Biochemist: The target is an SRPBCC family protein from Pseudomonadota.

Target sequence: MALFETAARFDAPAPLVWSYVSWDGMPKLVEGGFFTSADFPAGPEIRPGALRRLSTPDGSFTERLEDYRAADFTYRYRMVDTGPFPLTDYEGIVAVTPAGSGCCLKFGHSATLIGLSAAEWETGWLAIEASVFDFIRRQTGG

Starting minibinder sequence: SKSITQEMSVVVEDKNGKPLYLVPLTITVSNIDEKQDSDDIVKAMTKIMIVILEAIFEGKDEEIKKLMSEFAEKMKKKGFKADLEMRVEPLDSN

This is the structural model for those sequences.
């Protein structure tokens, strides 16, 4: 079982940071180069059971929304088509928490890895998430 | 001045996948000029986090202490302040 969590602080207010990482905020990350495309195979409605398909040069994966609390800037999801990733039982959380005039963005996940060590998986994941943090910081001025 | 904070938290397991302990790490770089481009600082923070994460999985406690001290000195040489905090919290198996 791989279990990992990262977080970064931002000077920007929570709603602005949330707009980059919310369930339907993925077009901003596509524009940032983190995915080649994003679409919603079960339609655009944001509710438990919604599907989000994300594409990278290595393949596509599909996530299902499990719990969505927009007023609290948080959601939980799971990967229902793992695409190119050597894992099962991936569950993720995205949360943005106000902190003074700024906020804290958290990414968390758990997964069962197949033929890949936790060290290999989490160091690669950290590099990606850190790039996302950096992108958002540049877009929001801190 | 401004500061930048990044954090991670990882669970280390034994060879059979049993959770052993939680390792939270927080890195803050402060004394950054408000108008300064922080991109190089963020990249350095990310790089050291990756190296420390690898050392955590390898159980190299003395190397981790050395890495944290070296990063803090590197930031100080550039006129910044770096605070790195790591904890090792045993996971209760009850």
């Amino acid at each position: 079982m791989a279990l990992f969590e990262t977080a970064a602080r931002f000077d920007a207010p929570a709603p602005l940071v949330w707009s980059y990482v919310s369930w339907d905020g993925m077009p901003k990350l596509v524009e940032g180069g983190f995915f080649t495309s994003a679409d919603f195979p079960a339609g655009p409605e944001i509710r438990p059971g919604a599907l989000r398909r994300l594409s990278t040069p290595d393949g596509s994966f599909t996530e299902r929304l499990e719990d969505y609390r927009a007023a609290d800037f948080t959601y939980r999801y799971r990967m229902v088509d793992t695409g190119p990733f050597p894992l099962t039982d991936y569950e993720g959380i995205v949360a943005v928490t106000p902190a003074g005039s700024g906020c804290c963005l958290k990414f968390g996940h758990s997964a069962t890895l197949i033929g890949l060590s936790a060290a290999e998986w989490e160091t690669g994941w950290l590099a990606i998430e850190a790039s996302v943090f950096d992108f958002i910081r540049r877009q929001t001025g801190g | 001045s401004k500061s930048i904070t990044q954090e991670m938290s990882v669970v280390v397991e034994d060879k059979n996948g049993k959770p052993l302990y939680l390792v939270p790490l927080t890195i803050t770089v402060s004394n950054i000029d408000e108008k300064q481009d922080s991109d190089d600082i963020v990249k350095a923070m990310t790089k050291i986090m990756i190296v420390i994460l690898e050392a955590i999985f390898e159980g190299k406690d003395e190397e981790i202490k050395k890495l944290m001290s070296e990063f803090a000195e590197k930031m100080k040489k550039k006129g910044f302040k770096a605070d790195l905090e790591m904890r090792v919290e045993p996971l209760d198996s009850n």

Structural biologist: All the structures and binding effects we discuss are computed, and none is measured.

Biochemist: How does the binder fare with Gln6Ile and Ser9Lys?

Structural biologist: It ranks far worse than the starting design. Originally, Gln6 grazes target Ala7, Ala8, Phe133 and Arg137, while Ser9, also on the binder's first strand, forms a backbone hydrogen bond with target Glu5. The candidate cannot be placed reliably, and neither substitution can be singled out.

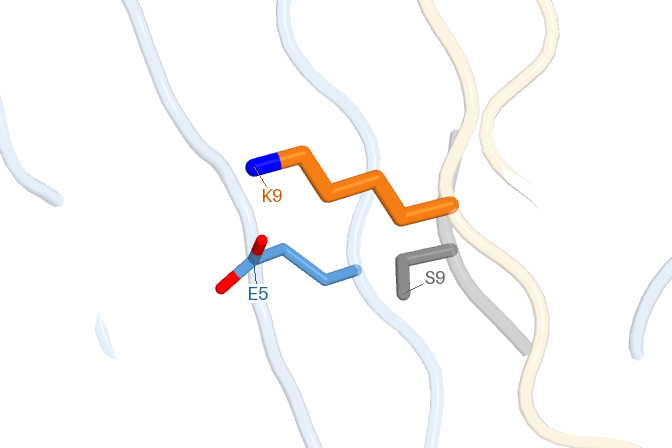
Ser9Lys is shown near target Glu5, with the old side chain gray, the new one orange and target residues blue. In every panel, a dashed line is a polar contact in that particular model; the discussion ignores those that don't recur across predictions.

Biochemist: What about Glu13Val with Phe57Met?

Structural biologist: The calculation strongly disfavors the pair. Binder Glu13 touches target Met1 and hydrogen-bonds to its backbone, and Phe57, on the binder's first helix, rests against target Ala118, Ala119 and Glu122. Valine's side chain cannot form that bond and methionine lacks the ring, so either loss might matter, but no dependable complex emerges.

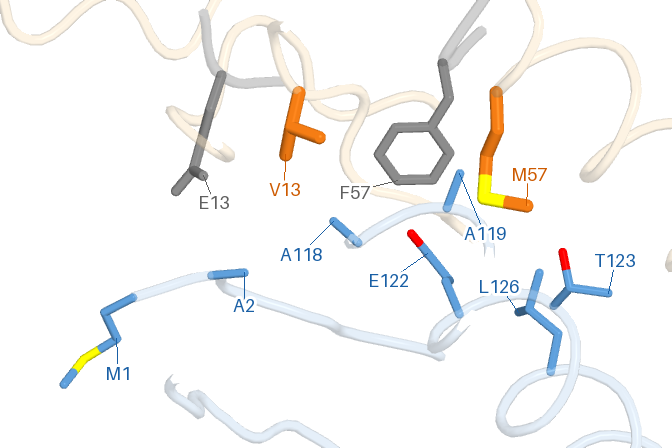
Phe57Met and Glu13Val appear with target Met1, Ala118, Ala119 and Glu122.

Biochemist: And Leu53Ile with Phe57Leu?

Structural biologist: They are expected to reduce affinity sharply. Binder Leu53 lies against target Phe4, Glu122 and Thr123, one helical turn from binder Phe57. Reshaping both may spoil a shared packing surface, although the new contacts are uncertain.

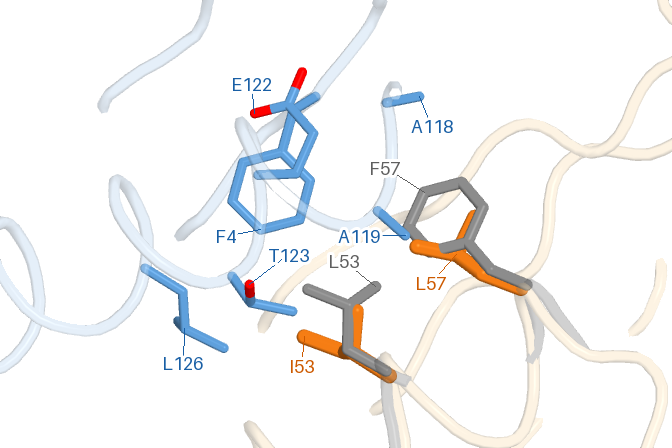
Leu53Ile and Phe57Leu are overlaid on the earlier pose, near target Phe4, Ala119 and Glu122.

Biochemist: What happens with Ile50Trp and Phe57Met?

Structural biologist: This candidate ranks far below the start. Binder Ile50 fits against Thr123, Leu126 and Ala127 on a target helix, where tryptophan may be too bulky. However, the binder also loses its Phe57 ring, and there is no trustworthy placement to inspect.

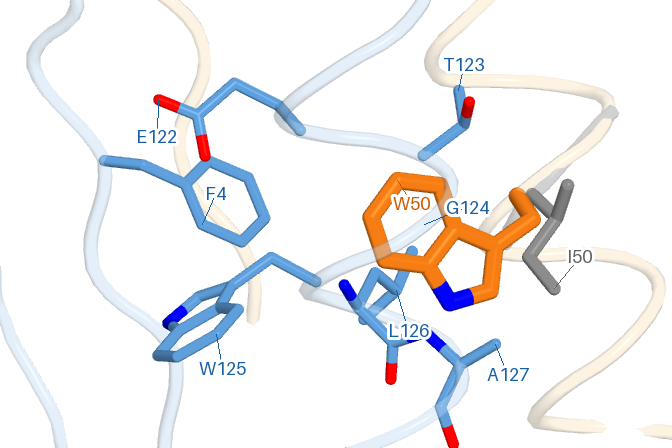
Ile50Trp is superimposed on the earlier pose beside target Thr123, Leu126 and Ala127.

Biochemist: How about Glu13Ile and Phe57Ala?

Structural biologist: Together they are predicted to be very harmful. Isoleucine cannot reproduce glutamate's hydrogen bond to target Met1, and alanine offers little to cover target Ala118, Ala119 and Glu122. Both explanations are inferences, since the binding geometry is unresolved.

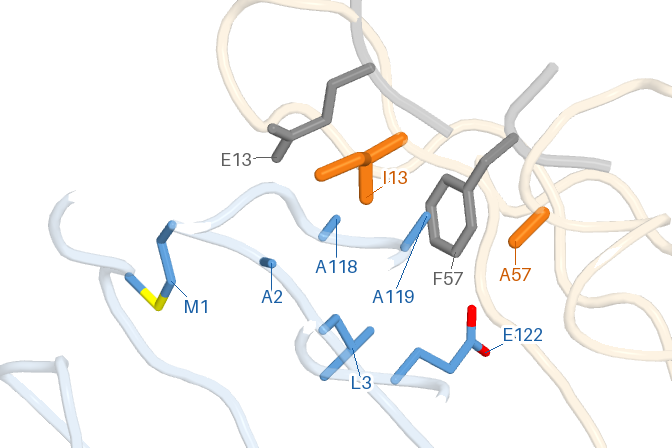
Glu13Ile and Phe57Ala are drawn with target Met1, Ala118, Ala119 and Glu122.

Biochemist: What do Glu13Arg and Leu53Gly do?

Structural biologist: They are heavily disfavored. Arginine reverses the charge beside target Met1, while glycine removes the side chain touching target Phe4, Glu122 and Thr123 and may loosen the binder's helix. No convincing complex is available to distinguish these effects.

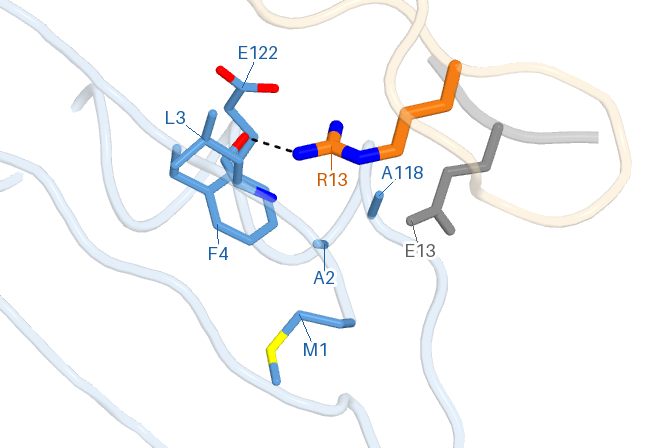
Glu13Arg is shown with target Met1, Ala2 and Leu3.

Biochemist: And Glu7Arg with Val10Asn?

Structural biologist: They rank much worse, so the starting design remains the current lead. Binder Glu7 touches target Ala7 and pairs with its backbone, while binder Val10 contacts target Phe4. Asparagine may suit that ring poorly, but the charge reversal could also matter, and the new arrangement is unclear.

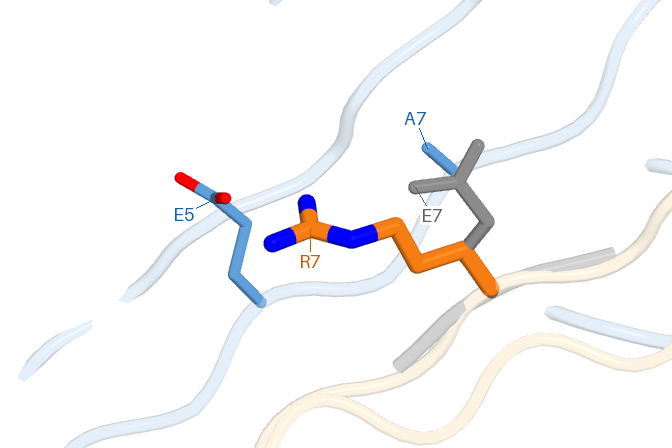
Glu7Arg is laid onto the earlier pose near target Glu5 and Ala7.

Biochemist: What comes of Met8Phe and Lys74Glu?

Structural biologist: The calculation favors this candidate, which becomes the current lead with both substitutions. Binder Met8 lies against target Phe4, whereas phenylalanine also reaches target Thr6 and Leu126. Position 74, on the binder's second helix, has no persistent target contact with either side chain. The ring plausibly fills space between the target's strand and helix, though its contribution is not isolated.

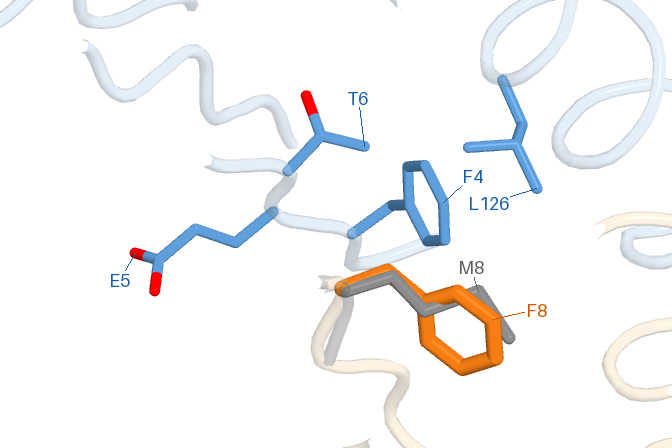
Met8Phe appears among target Phe4, Thr6 and Leu126.

Biochemist: On that lead, how do Gln6Ser and Leu53Ile fare?

Structural biologist: A large drop in affinity is predicted. Binder Gln6 lightly brushes target residues including Phe133 and Arg137, and binder Leu53 now meets target Phe4, Glu122, Thr123 and Leu126. Serine is shorter and isoleucine branches closer to the backbone, but without a reliable complex the cause stays open.

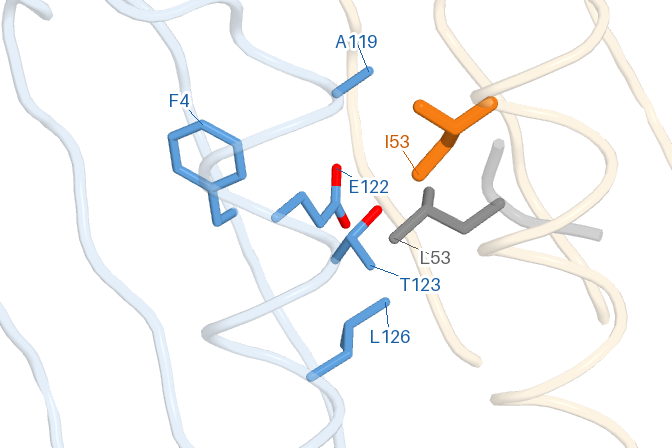
Leu53Ile is drawn beside target Phe4, Glu122, Thr123 and Leu126.

Biochemist: What about Ile50Tyr alone?

Structural biologist: It ranks far worse than the current lead. Isoleucine's fit against target Thr123, Leu126 and Ala127 gives way to an uncertain placement. Taken with the tryptophan candidate, this suggests little room for a large aromatic side chain.

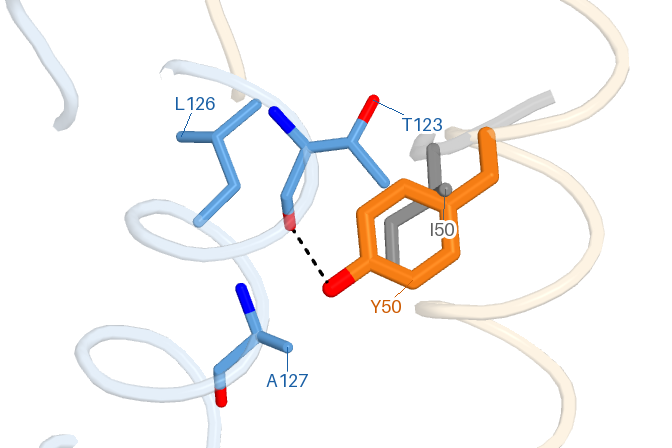
Ile50Tyr is shown with target Thr123, Leu126 and Ala127.

Biochemist: And Glu7Gln?

Structural biologist: It is predicted to be very harmful, leaving no well-defined binding mode. Glutamine removes the charge, yet should be able to keep the backbone bond and packing with target Ala7. The contacts do not explain this result.

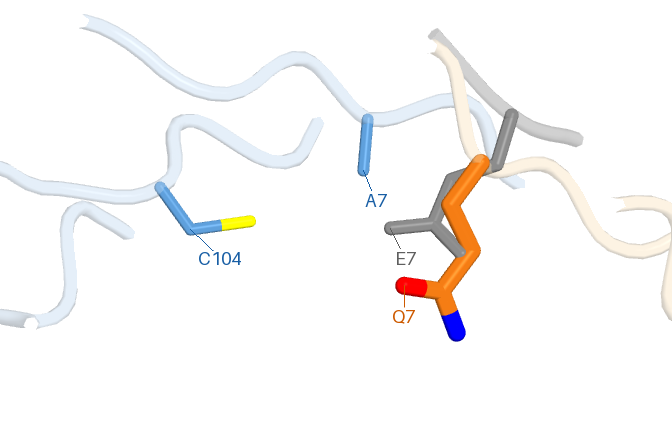
Glu7Gln is overlaid on the earlier pose with target Ala7 and Cys104.

Biochemist: How do Val42Ala and Pro90Lys compare?

Structural biologist: They are expected to enhance affinity, and both join the current lead. Binder Val42 presses against target Asp134, while alanine only skims target Asp134 and Arg137. Position 90, on the binder's third strand, makes no lasting target contact before or after. Elsewhere, packing is lost between binder Glu13 and target Met1, and between binder Met49 and target Leu126. Less hydrophobic bulk beside charged residues might help, as might removing a strand proline.

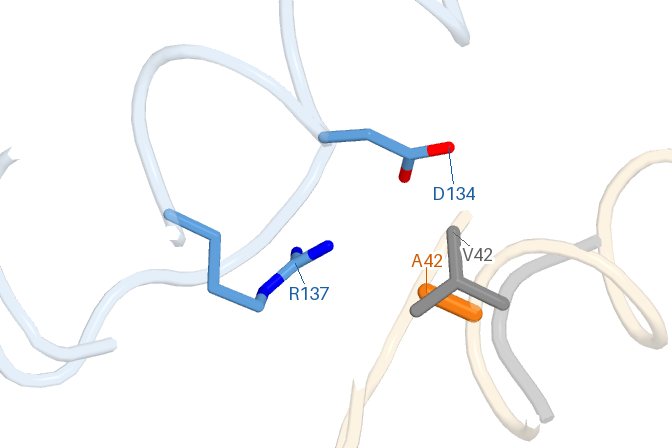
Val42Ala appears beside target Asp134 and Arg137.

Biochemist: What about Lys43Ala with Leu53Ile?

Structural biologist: The pair is predicted to be harmless, ranking about level with the current lead, and is not kept. Alanine drops lysine's faint contact with target Asp134. Isoleucine retains target Phe4 and Thr123 but loses Glu122. Target Leu126 regains binder Met49 while losing binder Phe8 and Ile50, and binder Val11 loses its backbone bond to target Leu3. Isoleucine is thus tolerated here, so its earlier results may reflect the accompanying substitutions or the background.

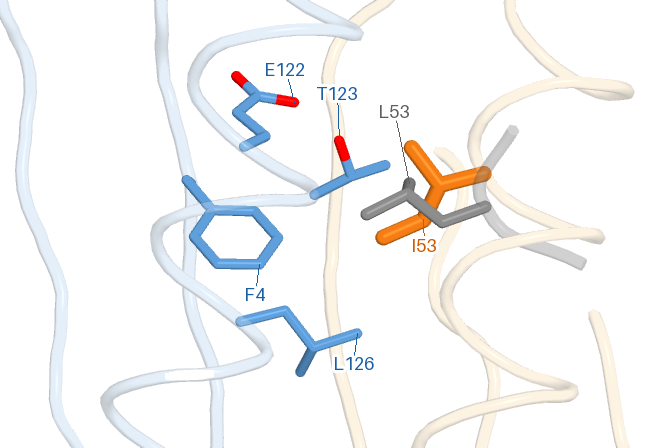
Leu53Ile is shown among target Phe4, Glu122, Thr123 and Leu126.

Biochemist: What does Val10Thr do?

Structural biologist: It ranks better and is carried into the current lead. Threonine keeps valine's contact with target Phe4 and adds a hydrogen bond to target Glu122, although binder Phe8 loses its packing against target Leu126. The likely advantage is that threonine preserves a branched, strand-friendly shape while offering a hydroxyl to the nearby glutamate.

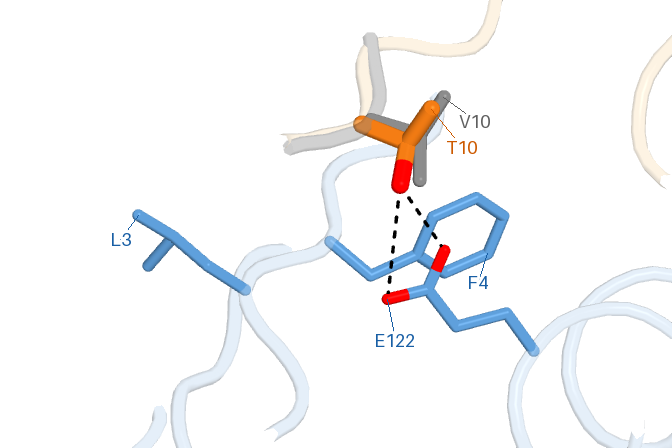
Val10Thr is drawn with target Leu3, Phe4 and Glu122.

Biochemist: And Thr10Pro?

Structural biologist: The calculation strongly disfavors it. Threonine's contacts with target Phe4 and Glu122 have no dependable counterpart in this candidate. Proline lacks both the hydroxyl and a backbone NH, so it probably sacrifices the hydrogen bond and distorts the strand.

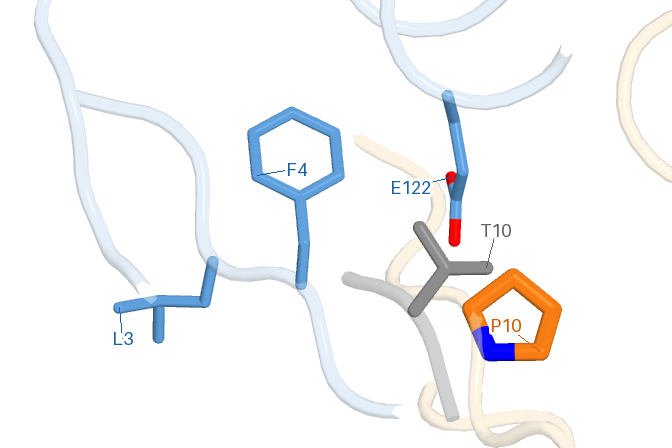
Thr10Pro appears near target Leu3, Phe4 and Glu122.

Biochemist: How about Val11Ile with Glu54Lys?

Structural biologist: Affinity is expected to fall substantially. Binder Val11 lies against target Leu3 and pairs with its backbone, while binder Glu54 just reaches target Thr123. Added bulk or reversed charge could be responsible, but the candidate's position is too uncertain to tell.

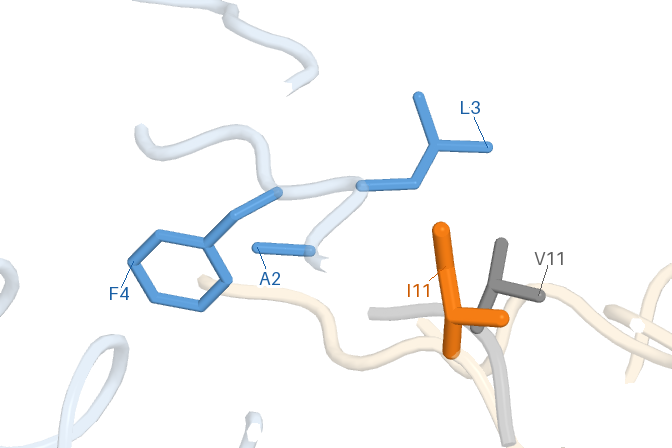
Val11Ile is superimposed on the earlier pose near target Ala2, Leu3 and Phe4.

Biochemist: What happens with Ser9Ala?

Structural biologist: It ranks far worse. Serine's backbone pairs with target Glu5, but the binder now sits differently, with alanine touching target Ala7 and bonding to that backbone instead. Serine may help set the strand alignment, though its backbone contact does not reveal how.

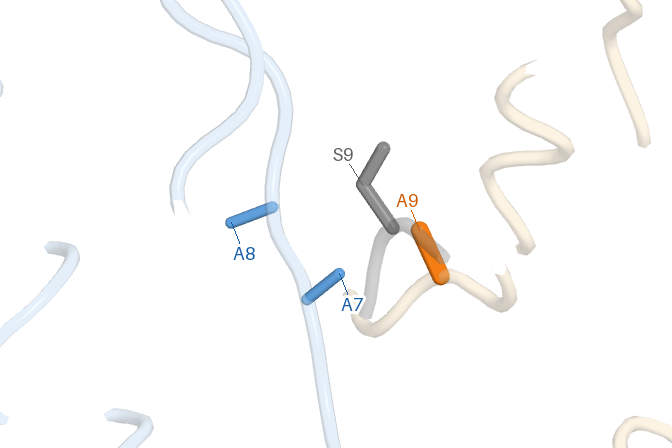
Ser9Ala is shown near target Ala7 and Ala8, with the old binder laid onto the new pose.

Biochemist: And Thr5Tyr?

Structural biologist: It is predicted to be roughly neutral, so the current lead stays. Both residues lie against target Arg9 and bond to its backbone, while binder Met49 regains contact with target Leu126 in the candidate. Backbone pairing may matter more here than side-chain size.

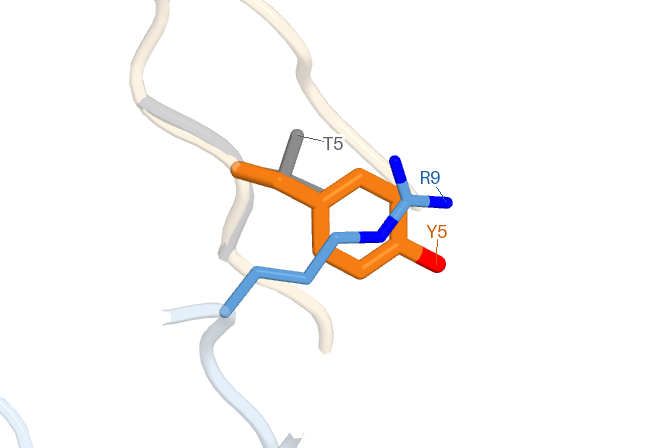
Thr5Tyr is drawn beside target Arg9.

Biochemist: Which design ranks best overall?

Structural biologist: The one carrying Met8Phe, Val10Thr, Val42Ala, Lys74Glu and Pro90Lys. It ranks far better than the start, and its interface is predicted with confidence.

Its sequence is: SKSITQEFSTVVEDKNGKPLYLVPLTITVSNIDEKQDSDDIAKAMTKIMIVILEAIFEGKDEEIKKLMSEFAEEMKKKGFKADLEMRVEKLDSN

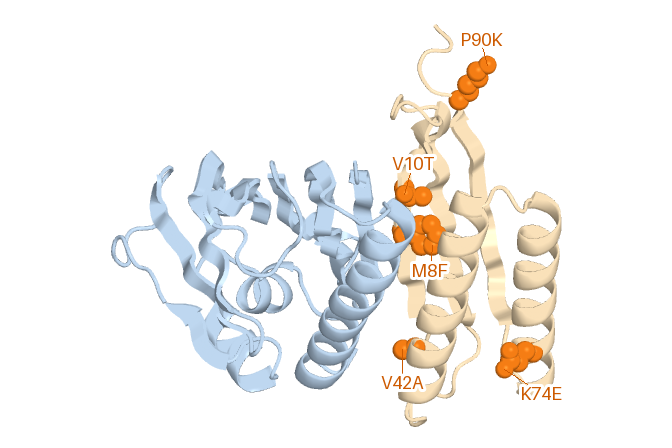
The whole final complex shows the target in pale blue and the binder in pale orange, with side chains that differ from the start as orange spheres.

Biochemist: So what does this target want from a binder?

Structural biologist: The predictions favor a paired strand alongside a packed helix. Binder Thr5, Glu7, Ser9 and Val11 form backbone bonds with target Arg9, Ala7, Glu5 and Leu3, respectively. Between them, aromatic binder Phe8 and small, branched Thr10 meet target Phe4. That threonine also hydrogen-bonds to target Glu122 and is the only gain traced to a single substitution.

On the binder's helix, Thr46 meets target Ala130, while hydrophobic Ile50, Leu53 and Phe57 cover the target helix from Ala118 to Ala127. A small residue at binder position 42 appears suitable beside target Asp134.

In the binder, the predictions argue against proline at 10, large aromatics at 50, removing the charge at 7 and alanine at 9. Replacing Glu13 or Phe57 also looks risky, although that evidence comes entirely from paired substitutions.